# A nanobody against a helical face of dihydroneopterin aldolase

A protein surface that mixes aromatic rings with acidic and basic side chains poses a difficult chemical problem: a binder must cover the nonpolar patches without stranding the charges beside them. The target here, dihydroneopterin aldolase from an unclassified Ferrovum, presents such a surface, mostly on helices. All structures and binding outcomes below are computed from models rather than measured.

Target sequence: MSHYTCTIEDLHATVHLGVHAFEKTGPQDILVNVTLTIPFQAMRKIKQLSDTVDYEPIRDFIQGWSKKEHVELIEHLLHDLVDFCFNDQRVAHVAASIKKTAVFSEVDGVGIGVSTTRSDWQHLQGAREIT

Starting nanobody: DVQLQESGGGLVQAGGSLRLSCAASGSISRFSSMGWWRQAPGKEREFVARIFFNDYTNLADSVKGRFTISIDSAENTLALQMNRLKPEDTAVYYCFAYDGRGYWGQGTQVTVSS

Predicted complex (target, then binder):
Amino acid sequence: MSHYTCTIEDLHATVHLGVHAFEKTGPQDILVNVTLTIPFQAMRKIKQLSDTVDYEPIRDFIQGWSKKEHVELIEHLLHDLVDFCFNDQRVAHVAASIKKTAVFSEVDGVGIGVSTTRSDWQHLQGAREIT
Amino acid sequence: DVQLQESGGGLVQAGGSLRLSCAASGSISRFSSMGWWRQAPGKEREFVARIFFNDYTNLADSVKGRFTISIDSAENTLALQMNRLKPEDTAVYYCFAYDGRGYWGQGTQVTVSS
């Protein structure tokens, strides 16, 4: 089945992030990448490919991280982002990454990413219910 | 650490309304999202509604237009307003919150009689 991808590339944001003491003294810069996969079925007369997914809520969600209390683990931000991306029921797959940009001078950033389907993500959420 | 306690369940006639509340032991401002899930006898737990820290909400298709999710920051509670209830809404309703870990309440029974 054919799919469209919708991409946010290298979105700059600030967030209070990290486990080290020097990271807890102020916010740090991050780069966020998101690629959403949407089934092509409803888009036969394509004039508004980018309009099938509204980027603004995702951008606003990420930009709002500057107002959050300090988050120690970057993985928690990534989890939140994927949950938010799946709010749009048309999204079948999310690939997302978050990078800290000031760790090493020789790289653009270091961080983590995830690539997941809606169904795999829902199963992960179900597994967290187990006592 | 965090404890969630649901309230507001009970028996109601079809077409009626109930309001569920979820109290958290710590400040709910720490959560990136909170929500409600439900489980009917013999069925898998299913998503009902979620609210994110930026007040964006999502509801399951089966409850859109009938249910509303909200946060009362002053009362430190999550609420689910359930209107035009149907017998199919009968289930145990669970509060859920996420701050990097998932937290579940113990559940509250909602029973909708015809």

Residues are numbered sequentially along each chain, without an antibody numbering scheme. Initially, the binder's CDR2 lies over target F61 and F84, while CDR1 and CDR3 meet target D80. Every mutation is in the binder, and each variant is compared with the baseline, the best design up to that point.

## The aromatic patch and its polar border

The first variant combines F53M and N54H. Binder F53 rests against target F61, G64, W65 and K68, while N54 only grazes target F61 and F84. Introducing the pair decreases predicted affinity, and no reliable pose emerges. Flexible methionine may fill the ring's place poorly, although histidine could equally be responsible.

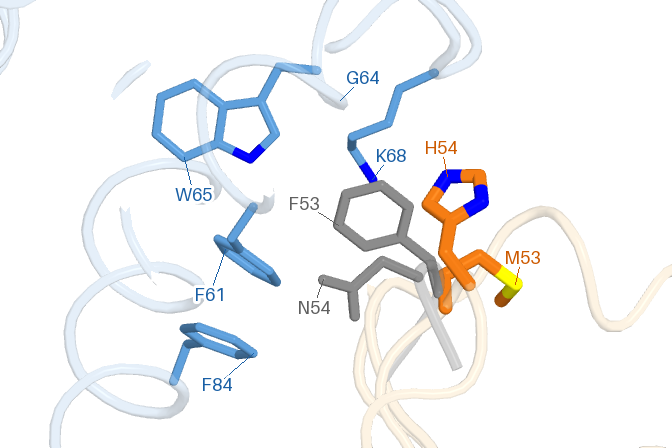
F53M and N54H overlaid on the baseline pose near target F61, G64, W65, K68 and F84, with old side chains gray, new ones orange and target residues blue. These views use one predicted model apiece and draw its polar contacts as dashes; some don't hold up in repeat predictions, and the text doesn't count them.

N54I and Y98H alter that same asparagine and a CDR3 tyrosine lying against target H79 and D80. The computed verdict is reduced binding. The model cannot place this variant with confidence, so neither the lost amide nor the smaller ring can be singled out.

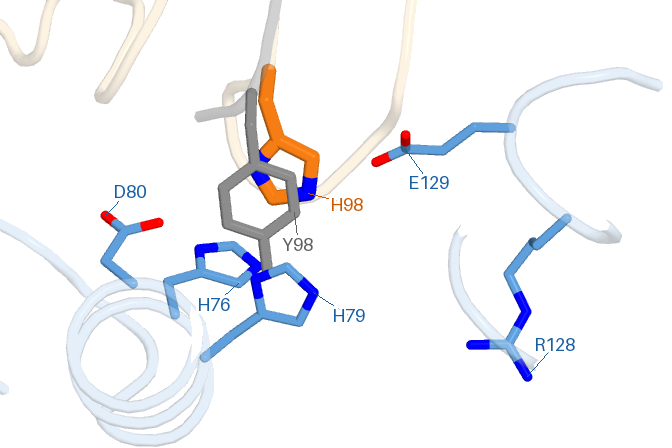
Y98H with target H76, H79, D80, R128 and E129.

S32E replaces a serine that hydrogen-bonds to target D80, and N54Q lengthens the lightly engaged asparagine. The variant is expected to lose affinity, and its pose is uncertain. Repulsion between the new glutamate and target D80 is one plausible cause.

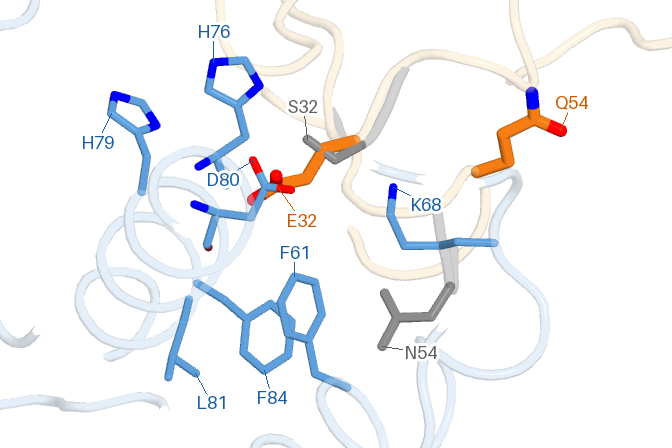
S32E and N54Q overlaid on the baseline pose near target F61, K68, D80 and F84.

Y56K removes a ring lying on target P57 and F84, while G100D changes a glycine whose backbone hydrogen-bonds to target H76. The predicted affinity trails that of the baseline, again without a dependable pose. Lysine may suit the nonpolar patch badly, or the loop may need glycine's flexibility.

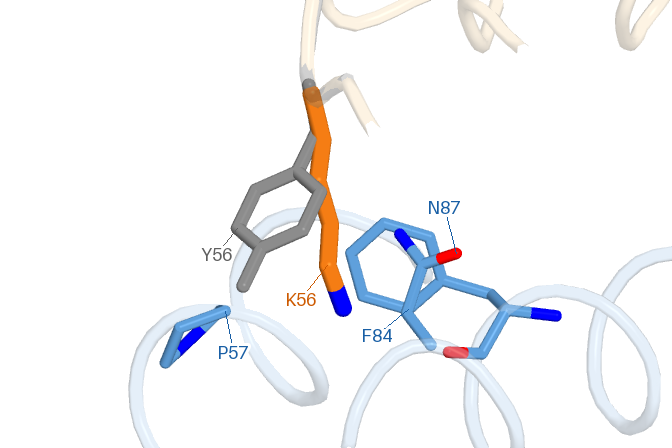
Y56K overlaid on the baseline pose near target P57, F84 and N87.

## The charged patch and the F61–K68 surface

Y98R and D99N change the tyrosine on target H79 and D80 and an aspartate that just brushes target H76. Introducing them increases predicted affinity, and this variant becomes the baseline. Binder R98 touches and hydrogen-bonds to target H79 and forms a salt bridge with target E129, despite the like charge of target R128 nearby. Binder N99 has no stable partner, and G100 loses its bond to target H76. The salt bridge is a likely contributor, though the mutations are not separated here.

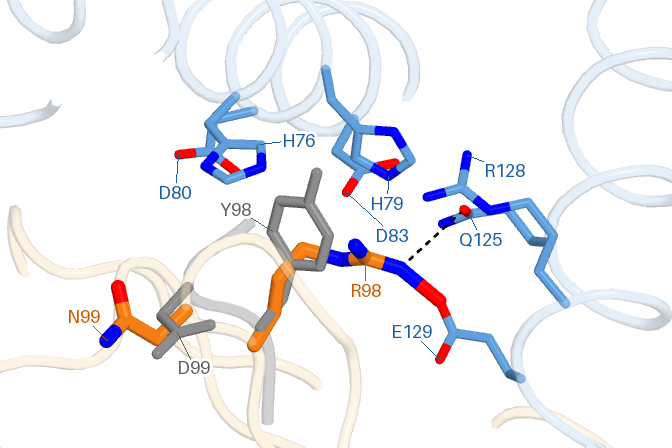
Y98R and D99N with target H76, H79, D80, R128 and E129.

F53W enlarges the ring on target F61, G64, W65 and K68, while R98Y removes the arginine paired with target E129. The modelled verdict is reduced binding. The pose shifts, bringing binder W37 against target Q125 and G126. Binder W53 misses target F61, and Y98 returns to target H79 and D80 without a salt bridge. Either loss could matter.

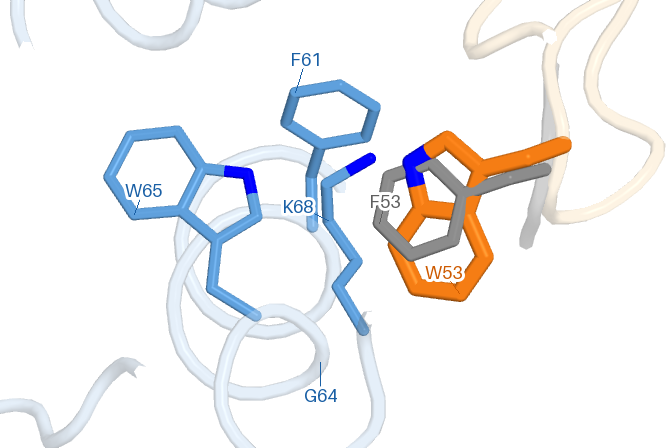
F53W with target F61, G64, W65 and K68.

S32A removes the hydroxyl bonded to target D80, and F53L makes the ring beside target F61 an aliphatic chain. This variant is predicted to lose much of its affinity, and no convincing pose is found. Alanine cannot supply the serine's hydrogen bond, but leucine's shape may also contribute.

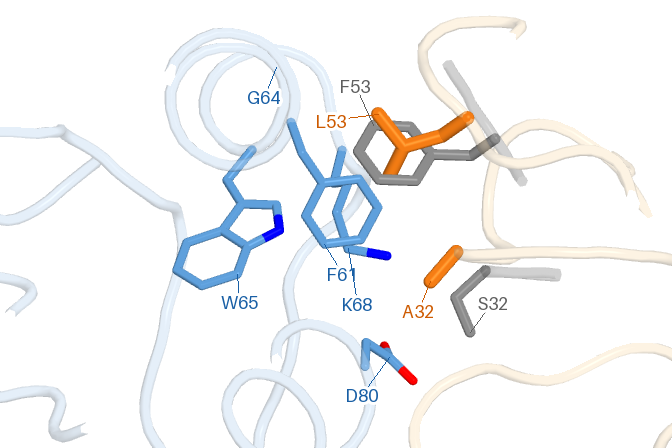
F53L and S32A with target F61, G64, W65, K68 and D80.

F53I puts a β-branched chain in that same place, and N99D restores aspartate where asparagine has no lasting contact. The computed affinity exceeds that of the baseline, so the design now carries F53I and Y98R. Binder I53 touches target F61 and K68, and its backbone bonds to target K67. Binder D99 forms a salt bridge with target K68, although it lies close to the acidic target D80.

Elsewhere, binder R30 engages target K68 and E69, and S32 meets target F61. Binder F52 leaves target D83, and N58 leaves target N87. The gain may reflect a better fit around the target lysine, to which both mutations could contribute.

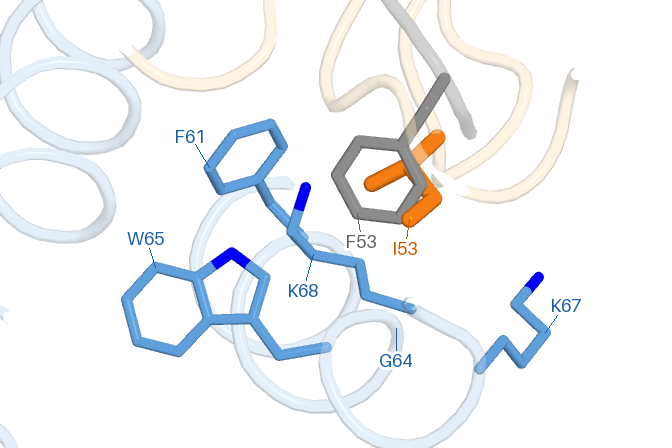
F53I with target F61, G64, W65, K67 and K68.

S32K alters a serine that now sits against target F61 and D80 and hydrogen-bonds to target K68 and D80. Introducing it sharply decreases predicted affinity and leaves the pose unresolved. Lysine could in principle pair with the aspartate, but it is probably too long for this space and brings positive charge beside target K68.

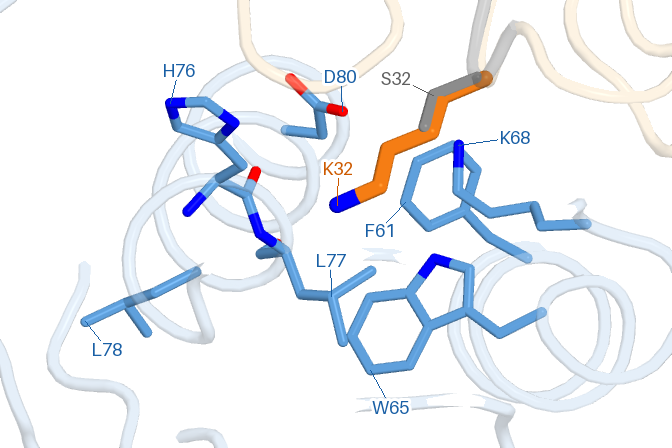
S32K overlaid on the baseline pose near target F61, W65, K68 and D80.

R98Y, this time alone, replaces the arginine that lies on target H79 and D80 and pairs with target E129. The computed verdict is greatly reduced binding, with no trustworthy pose. This isolates the value of arginine in the present baseline and suggests that its charge supplies something tyrosine's ring cannot.

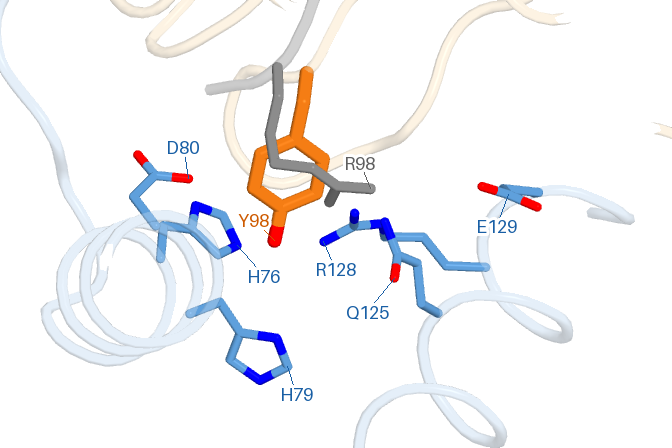
R98Y with target H79, D80, R128 and E129.

F96W and R98H change two binder residues that meet target E129, the first by packing and the second through a salt bridge. The variant is expected to lose affinity heavily, and the model settles on no pose. Histidine, shorter and mostly neutral, is probably a poor substitute for arginine, while tryptophan's share is unknown.

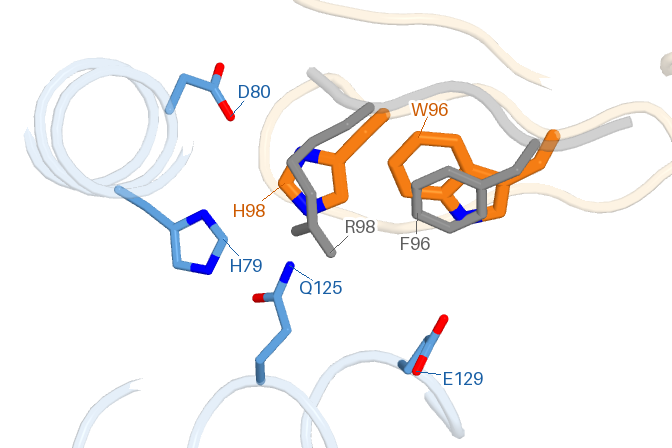
R98H and F96W with target H79, D80, Q125 and E129.

## The rim of the site

R30V shortens a CDR1 residue that touches target E69 and bonds through its backbone to target K68. The predicted affinity roughly equals that of the baseline, and the mutation is not kept. Valine preserves both interactions, which suggests that they need no positive charge. Binder F96 and W104 lose contact with target E129 at little apparent cost.

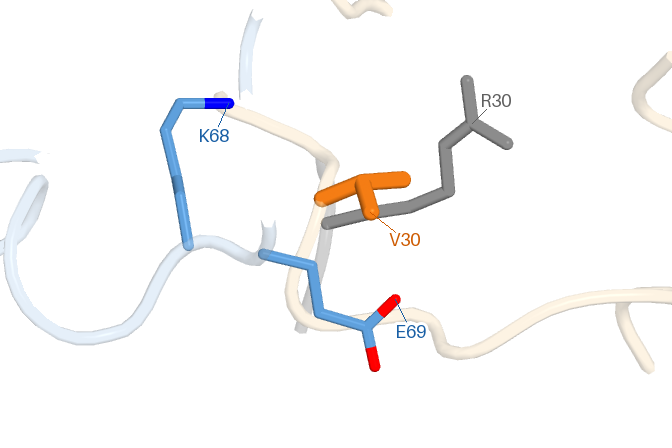
R30V with target K68 and E69.

Y56L replaces a tyrosine that now rests only on target F84. Introducing leucine increases predicted affinity, and it joins the baseline. Binder L56 still covers target F84, and S27 reaches target E69. Meanwhile, binder R30 leaves target E69, R50 loses a salt bridge with target D83, and W104 loses its bond to the backbone of target E129. A compact nonpolar chain may fit better, but these contacts do not clearly explain the gain.

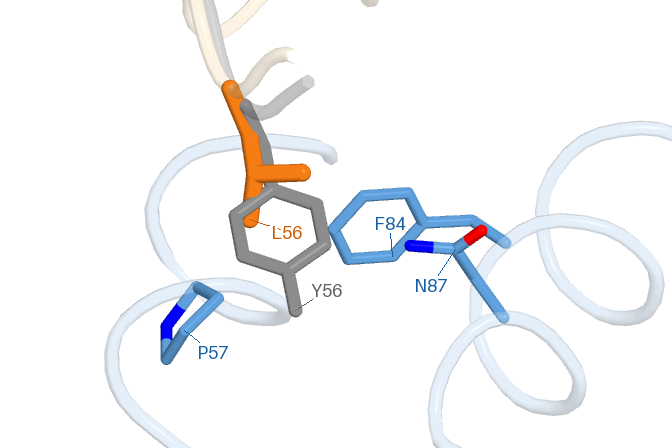
Y56L with target P57, F84 and N87.

## Around target F61 and F84

I53R changes the isoleucine on target F61, G64 and K68. It comes with N54H, at an asparagine that now bonds to the backbone of target P57 and touches target D60, F61 and F84. The modelled verdict is much weaker binding, without a credible pose. Arginine may be repelled by target K67 and K68, and histidine may disrupt the amide's fit.

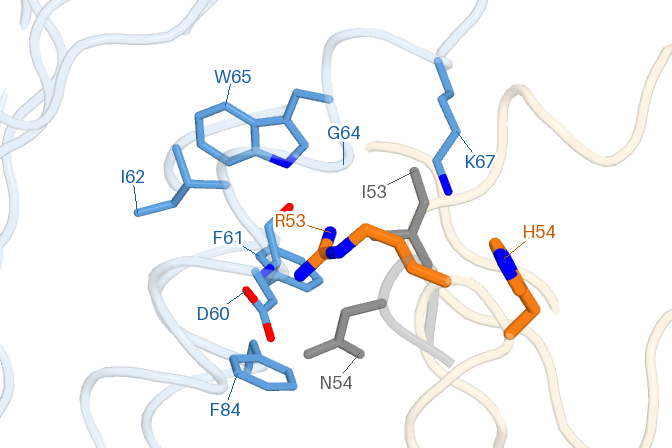
I53R and N54H overlaid on the baseline pose near target D60, F61, G64, K67 and F84.

F52T removes a ring that contacts target F61, F84 and N87. The variant is predicted to keep about the baseline's affinity and is not adopted. Threonine still touches both target phenylalanines. Binder R50 packs against target N87, and S29 and R30 replace S27 at target E69, while I53 leaves target F61 and N54 loses its bond to target P57. These gains and losses may cancel.

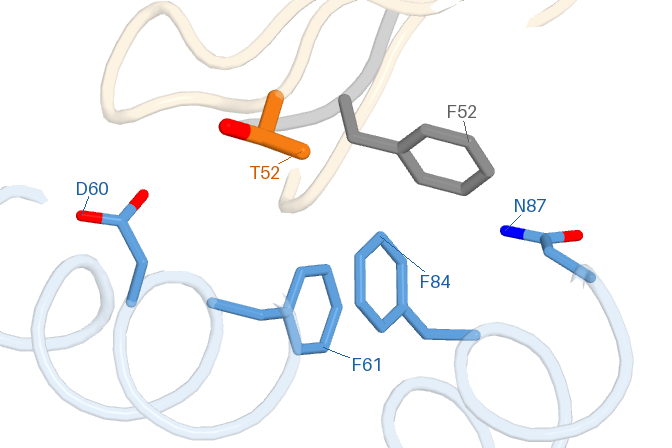
F52T with target D60, F61, F84 and N87.

S32N and N54Q enlarge the serine bonded to target K68 and D80 and the asparagine bonded to target P57. The computed affinity falls far below that of the baseline, and no firm pose remains. Both replacements can form hydrogen bonds, so their size or geometry is the likelier obstacle.

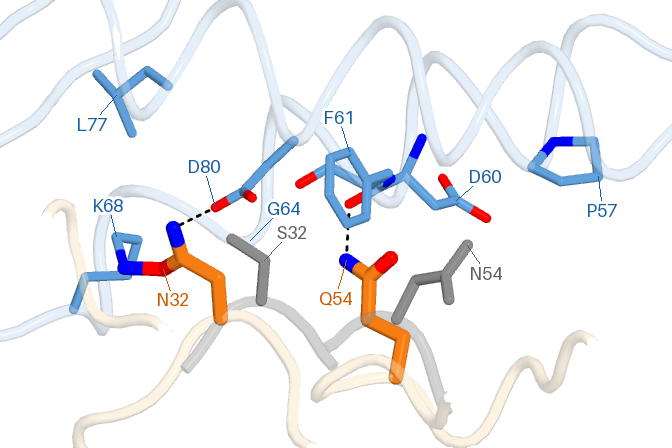
N54Q and S32N with target P57, D60, F61, K68 and D80.

F52W expands the ring on target F61, F84 and N87. Introducing it increases predicted affinity, and the mutation is carried forward. Tryptophan keeps those contacts and also reaches target D83. Binder R30 regains target E69, while W104 leaves target E129. Since threonine is tolerated, a ring seems dispensable here, but the broader indole probably adds useful coverage.

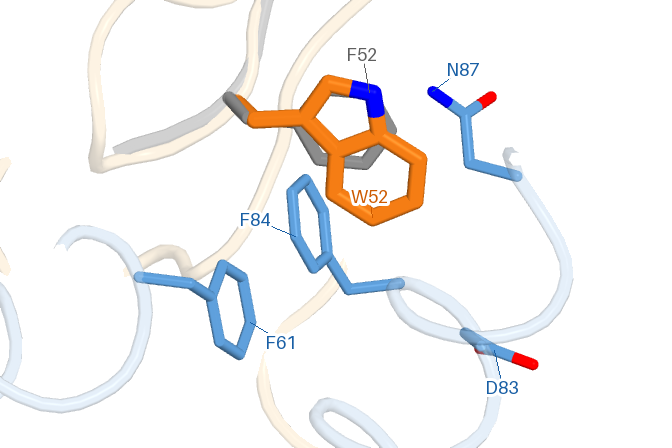
F52W with target F61, D83, F84 and N87.

S32T adds a methyl group to the serine between target K68 and D80, and R50V replaces an arginine hydrogen-bonded to target N87. The computed verdict is greatly reduced binding, and the baseline stands. Binder T32 touches target F61, K68 and D80 but hydrogen-bonds only to the aspartate, while V50 has no persistent contact. Either missing bond could contribute.

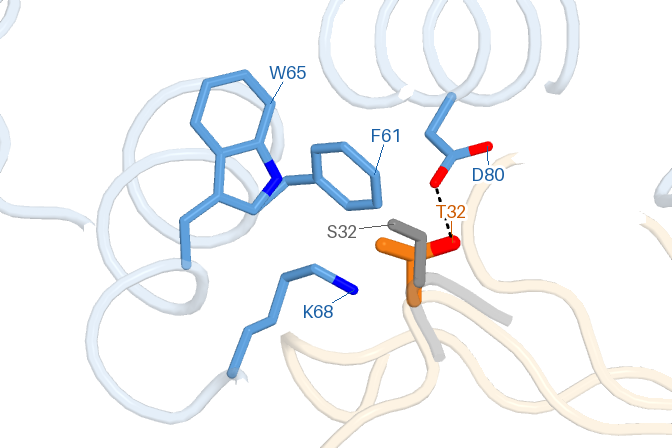
S32T with target F61, W65, K68 and D80.

## The interface as a whole

The best design carries F52W, F53I, Y56L and Y98R. It is predicted to bind far better than the starting nanobody, with a confidently modelled interface.

Final sequence: DVQLQESGGGLVQAGGSLRLSCAASGSISRFSSMGWWRQAPGKEREFVARIWINDLTNLADSVKGRFTISIDSAENTLALQMNRLKPEDTAVYYCFARDGRGYWGQGTQVTVSS

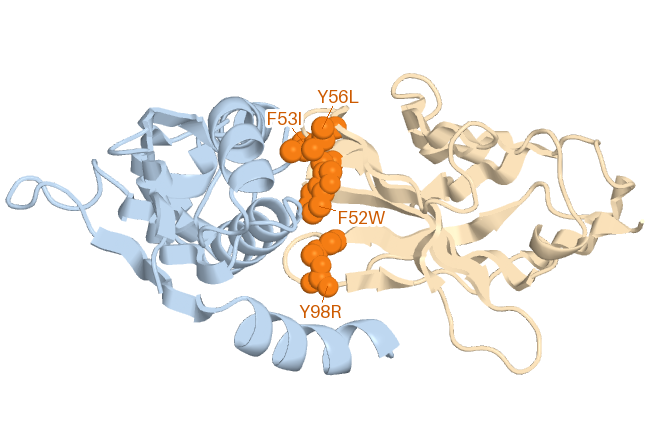
The final complex, with the target pale blue, the binder pale orange and side chains that differ from the start shown as orange spheres.

The predictions favor nonpolar cover for target F61 and F84, with a broad tryptophan at binder position 52, isoleucine at 53 and leucine at 56. Beside this core they favor small polar binder residues: S32 bridging target K68 and D80, and N54 bonding to the backbone of target P57. At the edges, binder R50 and N58 hydrogen-bond to target N87, and the backbones of R30 and G100 bond to target K68 and D80, respectively.

The favored charges are an aspartate at binder 99, paired with target K68, and an arginine at 98. That arginine pairs with target D83 in the final model and with target E129 in earlier ones, so its exact partner is less certain than its value.

The changes most clearly disfavored are lysine at binder 32 and tyrosine at 98. Every other substitution tried at 32 or 54 also accompanies weaker predicted binding, as does positive charge at 53 or 56, though always alongside a second mutation.